# A minibinder for an ArsR family transcriptional regulator

Sequence of the target, an ArsR family transcriptional regulator: MPDETELTEGDAGEPRWDEGALDAVSSPDALFRALANRTRRRVLGYLLEREDATFEELIDILTGWVASEGVVVGPDERRQLEIRLYHHHLPLLADSGLVAYDREEMEIRLETVPDAVADLIRFSTRIEQPPESE

Starting binder sequence: VDEDDFDEDDFDDFDEDDGPYDYRDLITFAELMYALYVLVMARSGGDSPAIRRFLRSFKRRKRRLFRRLKEVGFDYDGLSERDKRVLRRVMRQ

Predicted starting complex, target first:
């Protein structure tokens, strides 16, 4: 037992980072890997607000994001996003310990993460809305 | 051999992204790297195996970040002061 997590402070401004919290996420590399891609950041931000989503909901949200950038999303573009989400992004997020993916029900749920990780995801969502260029 | 299958670095995911890969995405990731660094260091109880693993991962990601910035031809002097601060913060850690 490297550390007894005793954090019984009912309320505190900033809870102490518990080393066991890093164990809840596979590894620091896994967290960096998960956050390195904009599609995965958008998935995590959505799940943080909703707790879970179906695969179709995620596709709808991600295509909406692309459309808000002025790009028309046709059937081919949607299909490519579906392929990457199903075969690459969701497995990577699941292997990182950030989501649980039920392939039978096609449902994705955010795993329980430390408050610091949730704050980072929230921060990611805020900075992903870049300011307009001058 | 390309960089498409390196074992410890997943910047390969940037190559599979739908959008053009420009320096803006790299600056965003740099800012996230620094935010995580601050959170970890401000809340850690001291030196530990977990902190050492984090620092090794951070150093590896820093090296790859600046390599990718160079590959996309970024112009440091042309960045906004905010973006310059982000990169300096990451580089100095």
């Amino acid at each position: 037992m490297p550390d007894e997590t005793e954090l019984t402070e009912g309320d505190a401004g900033e809870p102490r980072w518990d080393e066991g919290a890093l164990d809840a996420v596979s590894s620091p590399d896994a967290l960096f890997r998960a956050l390195a891609n904009r599609t995965r950041r958008r998935v995590l931000g959505y799940l943080l607000e909703r707790e879970d989503a179906t695969f179709e909901e995620l596709i709808d949200i991600l295509t909406g994001w692309v459309a808000s950038e002025g790009v028309v999303v046709g059937p081919d573009e949607r299909r490519q996003l579906e392929i990457r989400l199903y075969h690459h992004h969701l497995p990577l997020l699941a292997d990182s310990g950030l989501v649980a993916y039920d392939r039978e029900e096609m449902e994705i749920r955010l795993e329980t993460v430390p408050d610091a990780v949730a704050d980072l995801i929230r921060f990611s969502t805020r900075i992903e809305q870049p300011p307009e260029s001058e | 051999v390309d960089e498409d299958d390196f074992d410890e670095d997943d910047f390969d995911d940037f190559d599979e992204d739908d959008g053009p890969y420009d320096y803006r995405d790299l600056i965003t990731f740099a800012e996230l790297m620094y935010a995580l660094y601050v959170l970890v260091m401000a809340r850690s109880g001291g030196d530990s195996p977990a902190i050492r693993r984090f620092l090794r991962s951070f150093k590896r990601r820093k090296r790859r970040l600046f390599r990718r910035l160079k590959e996309v031809g970024f112009d440091y002097d042309g960045l906004s002061e905010r973006d310059k601060r982000v990169l300096r913060r990451v580089m100095r850690q």

All structures and binding effects here are computed estimates that only experiments could confirm.

## Helix 2 and the start of helix 1

The first variant changed binder serine 57 to threonine in helix 2, and predicted binding was essentially unchanged. Both side chains lay against target Pro28, Asp29 and Phe32. Only serine hydrogen-bonded to Asp29, so that bond appeared dispensable. The parent sequence, meaning the best design so far, was kept.

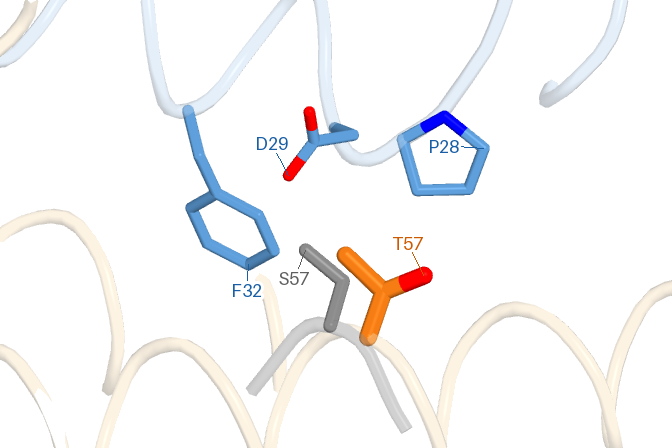
Serine 57 to threonine, with the old side chain gray, the new one orange, and target Pro28, Asp29 and Phe32 blue. The close-ups each come from a single predicted structure, whose polar contacts are dashed; the text counts only contacts that most of the models share.

Mutating aspartate 25 to asparagine in helix 1 improved predicted binding. Aspartate had formed a salt bridge with target Arg38 but sat near the like-charged Glu128. In a shifted pose, asparagine hydrogen-bonded to target Arg41 and the backbone of Ala36 and Arg38, while binder Asp18 gained a salt bridge to Arg38. The neutral amide probably relieved repulsion while adding a hydrogen-bond donor. This variant became the parent sequence.

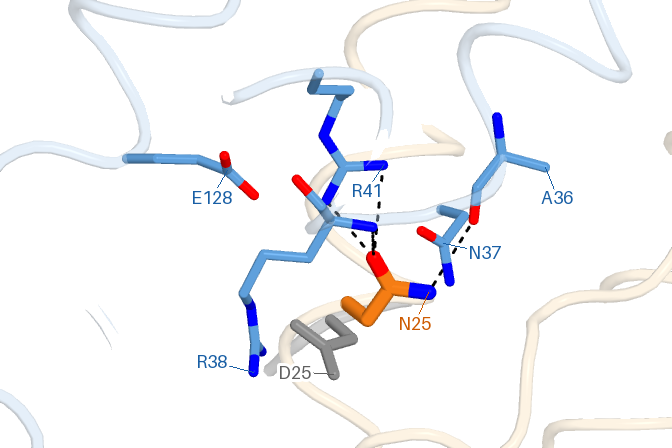
Aspartate 25 to asparagine, with target Ala36, Arg38, Arg41 and Glu128.

Serine 44 to isoleucine in a loop, together with arginine 61 to lysine in helix 2, ranked level with the parent sequence. Ile44 reached target Asp18, and Lys61 preserved the salt bridge to target Asp29 and the contact with Phe32. Neither mutation was retained.

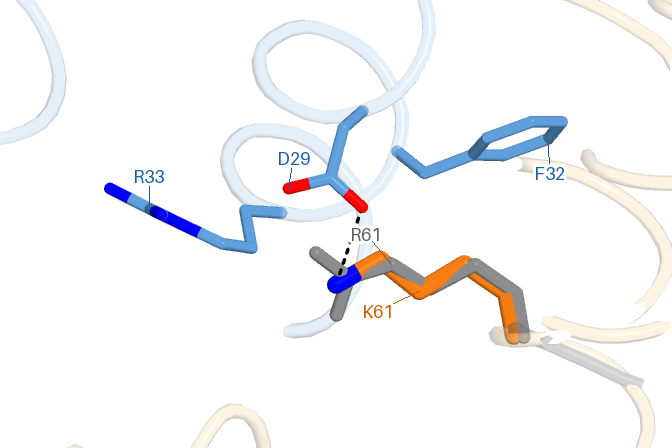
Arginine 61 to lysine, with target Asp29, Phe32 and Arg33.

## Along helix 1

Changing phenylalanine 29 to aspartate was predicted to destabilize the complex severely. The ring had rested on target Phe32, Leu35 and Ala36, and without it the binder could not be placed reliably. A short, charged side chain was presumably costly to bury against this nonpolar patch.

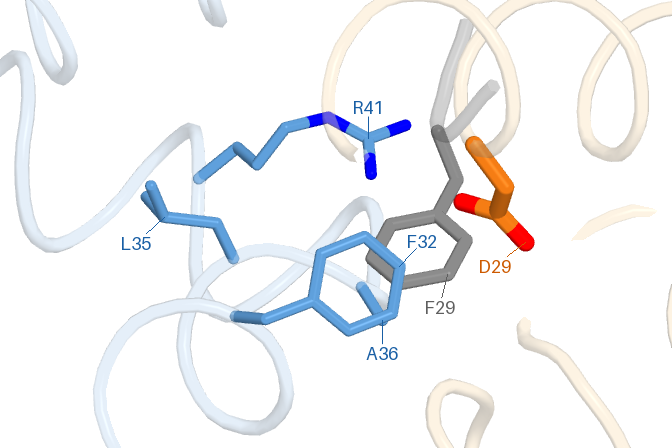
Phenylalanine 29 to aspartate, with target Phe32, Leu35 and Ala36.

With leucine 36 to histidine and, in helix 2, arginine 60 to glutamate, computed binding went down sharply. Leu36 had contacted target Leu31, Phe32 and Leu120, whereas His36 met Pro28, Asp29 and Phe32 in a different pose. Glu60 lost the salt bridge to target Asp29. The added polarity, the charge reversal or both could have been responsible.

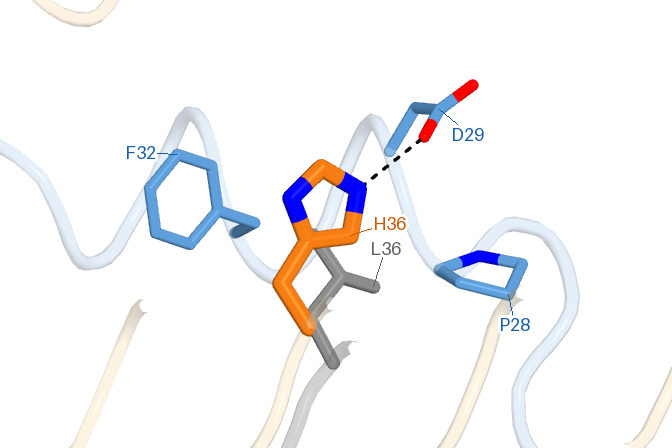
Leucine 36 to histidine near target Pro28, Asp29 and Phe32, with the old binder overlaid on the new pose.

Phenylalanine 11 to isoleucine in the acidic N-terminal loop, with arginine 43 to leucine in helix 1, left predicted binding about the same. Position 11 made no lasting contact either way, and Leu43 gained one with target Trp17 without evident benefit. The parent sequence stood.

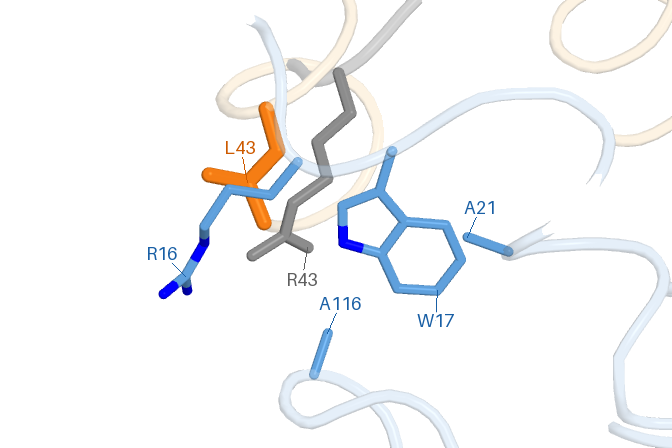
Arginine 43 to leucine, with target Trp17, Ala21 and Ala116.

Reverting asparagine 25 to aspartate while changing glutamate 31 to aspartate ranked far lower. The pose shifted, and Asp25 traded the amide's hydrogen bonds for its former salt bridge to target Arg38, again near Glu128. Asp31 still touched target Phe123 and Ile127. The reversion probably contributed, given the earlier single mutation, but shortening residue 31 may also have mattered.

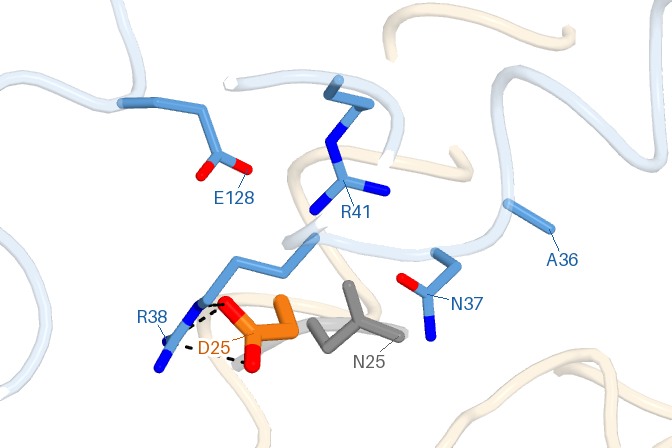
Asparagine 25 to aspartate, with target Arg38, Arg41 and Glu128.

Leucine 32 to phenylalanine was expected to reduce affinity greatly. Leucine had fitted among target Leu120, Phe123, Ser124 and Ile127. The ring kept the last three contacts but met Arg41 in place of Leu120, suggesting that shape mattered here as well as hydrophobicity.

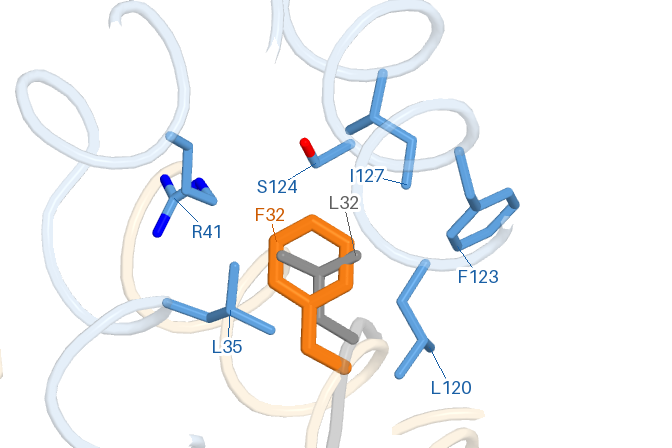
Leucine 32 to phenylalanine, with target Arg41, Leu120, Phe123 and Ile127.

## The acidic loop and both helices

Two loop mutations, phenylalanine 11 to glutamine and phenylalanine 14 to tyrosine, made little difference to computed binding and were not kept. Position 11 still had no steady partner, and Tyr14 only grazed target Ala36, where phenylalanine had packed.

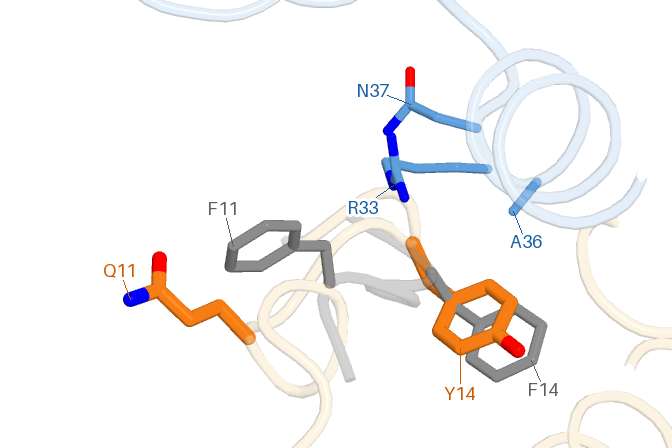
Phenylalanine 11 to glutamine and phenylalanine 14 to tyrosine, with target Arg33, Ala36 and Asn37.

Phenylalanine 14 to glutamine, paired with leucine 39 to glutamate in helix 1, ranked about the same and was set aside. Gln14 brushed target Ala36 and Asn37, while position 39 exchanged a faint contact with target Ala116 for packing against Trp17. Neither position seemed to require a nonpolar residue.

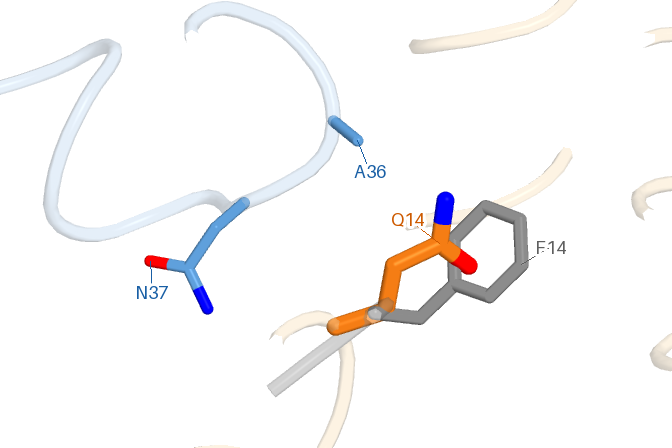
Phenylalanine 14 to glutamine, with target Ala36 and Asn37.

Combining phenylalanine 11 to leucine with phenylalanine 54 to isoleucine in helix 2 reduced predicted binding. Leu11 scarcely reached target Arg33. Ile54 stayed against target Pro28 but lost Phe32. Lost aromatic packing was a plausible cause, although neither mutation was tested alone.

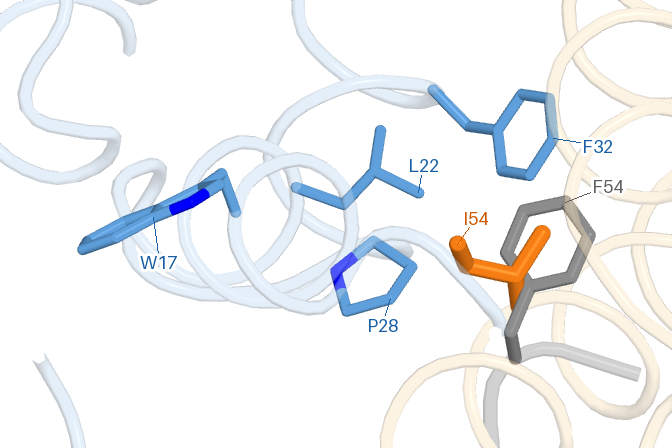
Phenylalanine 54 to isoleucine, with target Pro28 and Phe32.

Aspartate 9 to glutamine in the loop, with asparagine 25 to phenylalanine, was predicted to destabilize the complex strongly. Position 9 had no steady contact before or after. In a shifted pose, Phe25 merely skimmed target Arg38 and Arg41, and its ring could not replace the amide's hydrogen bonds.

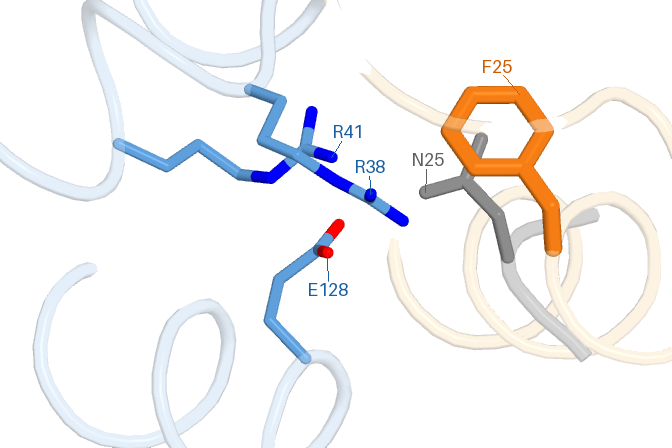
Asparagine 25 to phenylalanine near target Arg38, Arg41 and Glu128, with the old binder overlaid on the new pose.

Asparagine 25 to tryptophan alone sent computed binding far down. The indole lay against target Arg38, but the amide's hydrogen bonds vanished, the pose shifted, and binder Asp22 lost its salt bridge to Arg38. This site apparently favored a small, neutral, polar group.

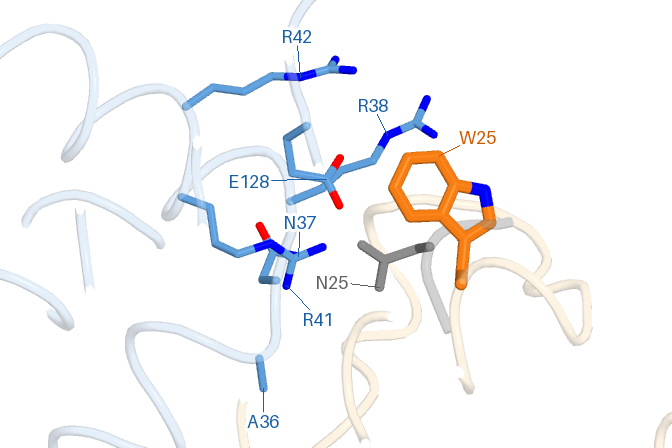
Asparagine 25 to tryptophan, with target Ala36, Arg38 and Arg41.

## Around target Phe32 and out to the loop

In helix 2, phenylalanine 58 to tryptophan ranked far lower. Both rings contacted target Phe32, but the pose shifted. Binder Asp17 lost hydrogen bonds to target Thr39 and His89, and binder Asp18 exchanged its salt bridge with target Arg38 for a hydrogen bond to Thr39. The larger ring may have displaced the binder.

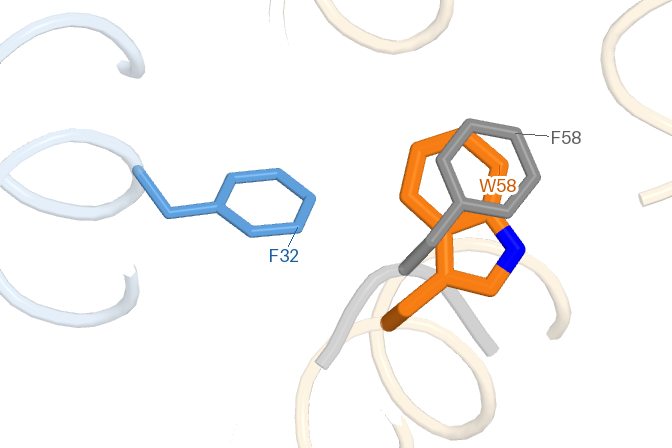
Phenylalanine 58 to tryptophan, with target Phe32.

Arginine 53 to aspartate, also in helix 2, left predicted binding essentially unchanged and was not adopted. Arginine had only brushed target Ser27 and Pro28, and aspartate made no steady contact. This peripheral location probably explained the tolerance of charge reversal.

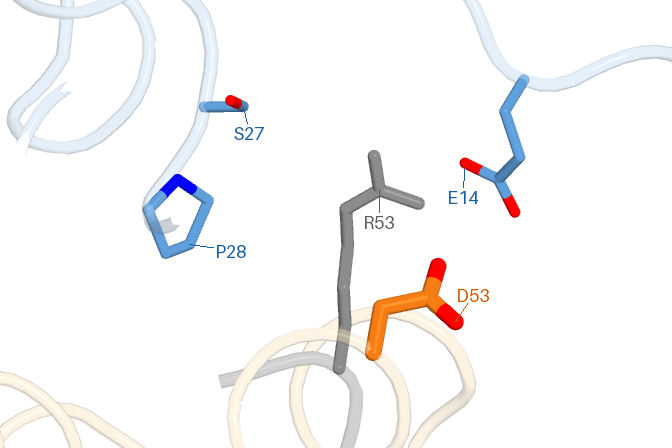
Arginine 53 to aspartate, with target Glu14, Ser27 and Pro28.

Aspartate 13 to valine in the loop, with arginine 61 to isoleucine, was expected to enhance affinity. Val13 gave up a salt bridge to target Arg40 for light contacts with Phe32, Arg33, Ala36 and Arg40. Ile61 remained against target Phe32, losing the salt bridge to Asp29 but removing a positive charge near Arg33. Binder Asp15 gained a hydrogen bond to target His88. Reduced repulsion may have helped, but neither mutation could be credited separately. Both entered the parent sequence.

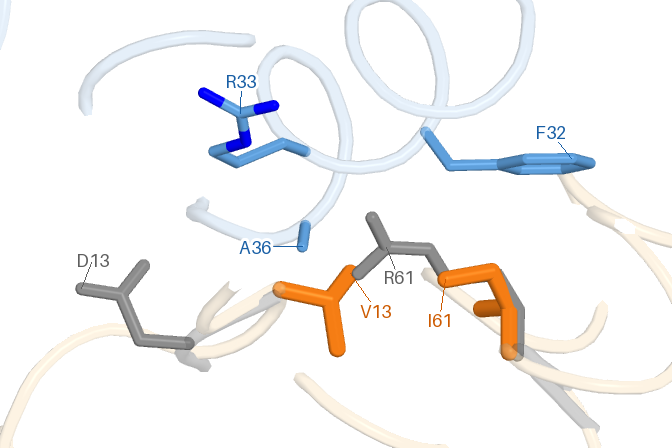
Aspartate 13 to valine and arginine 61 to isoleucine near target Phe32, Arg33 and Ala36, with the old binder overlaid on the new pose.

The loop mutations aspartate 17 to leucine and proline 20 to aspartate lowered computed binding. Neither position had a steady contact in the parent sequence, and Asp20 gained none. Leu17 reached target Val66, Glu77 and Leu81, but the pose shifted, parting binder Phe14 from target Ala36 and binder Asp15 from target Asn37 and Arg40. These losses may have outweighed the new contacts.

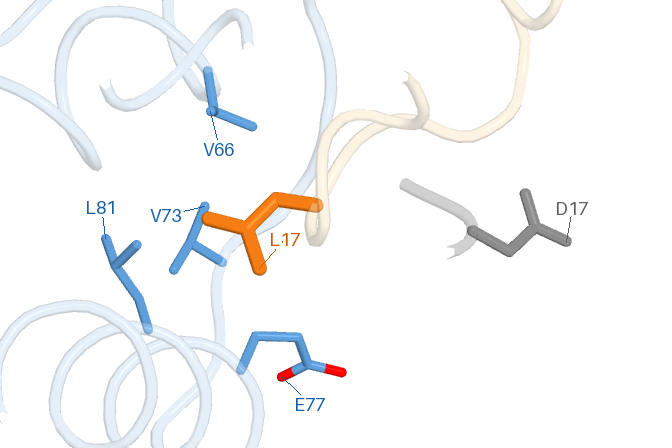
Aspartate 17 to leucine near target Val66, Glu77 and Leu81, with the old binder overlaid on the new pose.

Phenylalanine 29 to tyrosine, combined with serine 57 to alanine, ranked lower. Tyr29 preserved the packing and added a hydrogen bond to the backbone of target Phe32, while Ala57 lost the hydrogen bonds to target Asp29. Since threonine had been tolerated at 57 without such bonding, burying the tyrosine hydroxyl was a possible cost, though the effects were not separated.

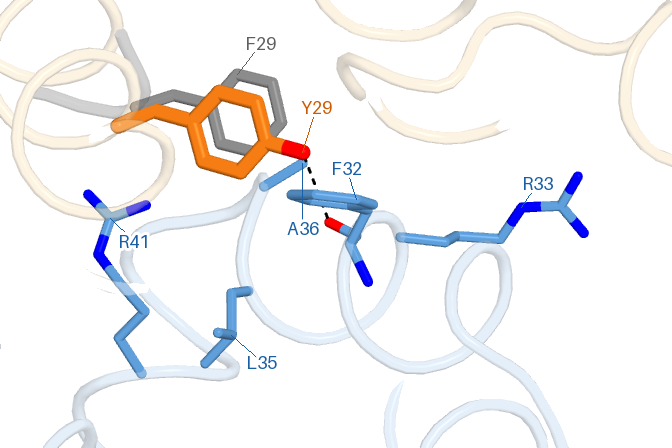
Phenylalanine 29 to tyrosine, with target Phe32, Leu35 and Ala36.

## The whole interface

The best design carried aspartate 13 to valine, aspartate 25 to asparagine and arginine 61 to isoleucine. It ranked far higher than the start, and its interface was predicted with confidence.

Final binder sequence: VDEDDFDEDDFDVFDEDDGPYDYRNLITFAELMYALYVLVMARSGGDSPAIRRFLRSFKRIKRRLFRRLKEVGFDYDGLSERDKRVLRRVMRQ

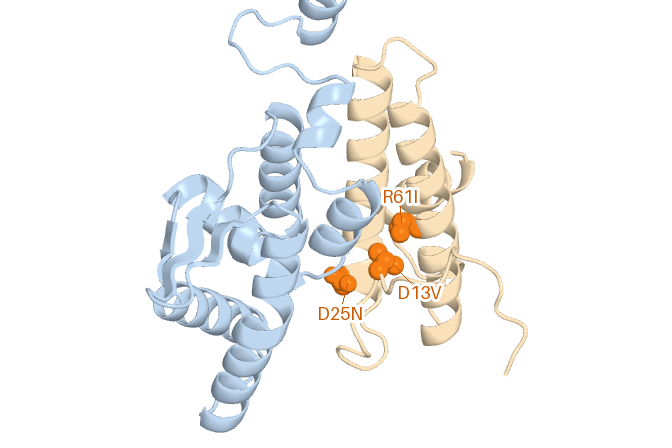
The final complex, with the target pale blue, the binder pale orange and the mutated side chains as orange spheres.

The predictions favored a closely fitted nonpolar core. Binder Phe29, Met33, Leu36, Phe54, Phe58 and Ile61 surrounded target Phe32, while binder Leu32 and Ala35 lay against target Phe123. At the polar edge, they favored a small neutral amide at binder position 25, bonded to the target's backbone and Arg41. Binder aspartates 15, 18 and 22 paired with target arginines, and binder Arg60 with target Asp29, whereas binder positions 14, 39, 43, 44 and 53 appeared permissive.

The predictions disfavored larger side chains at binder positions 32 and 58, aspartate at 29, and an acidic or aromatic residue at 25. Paired mutations also suggested, less firmly, avoiding histidine at 36, a smaller residue at 54, a negative charge at 60 and a positive charge at 61.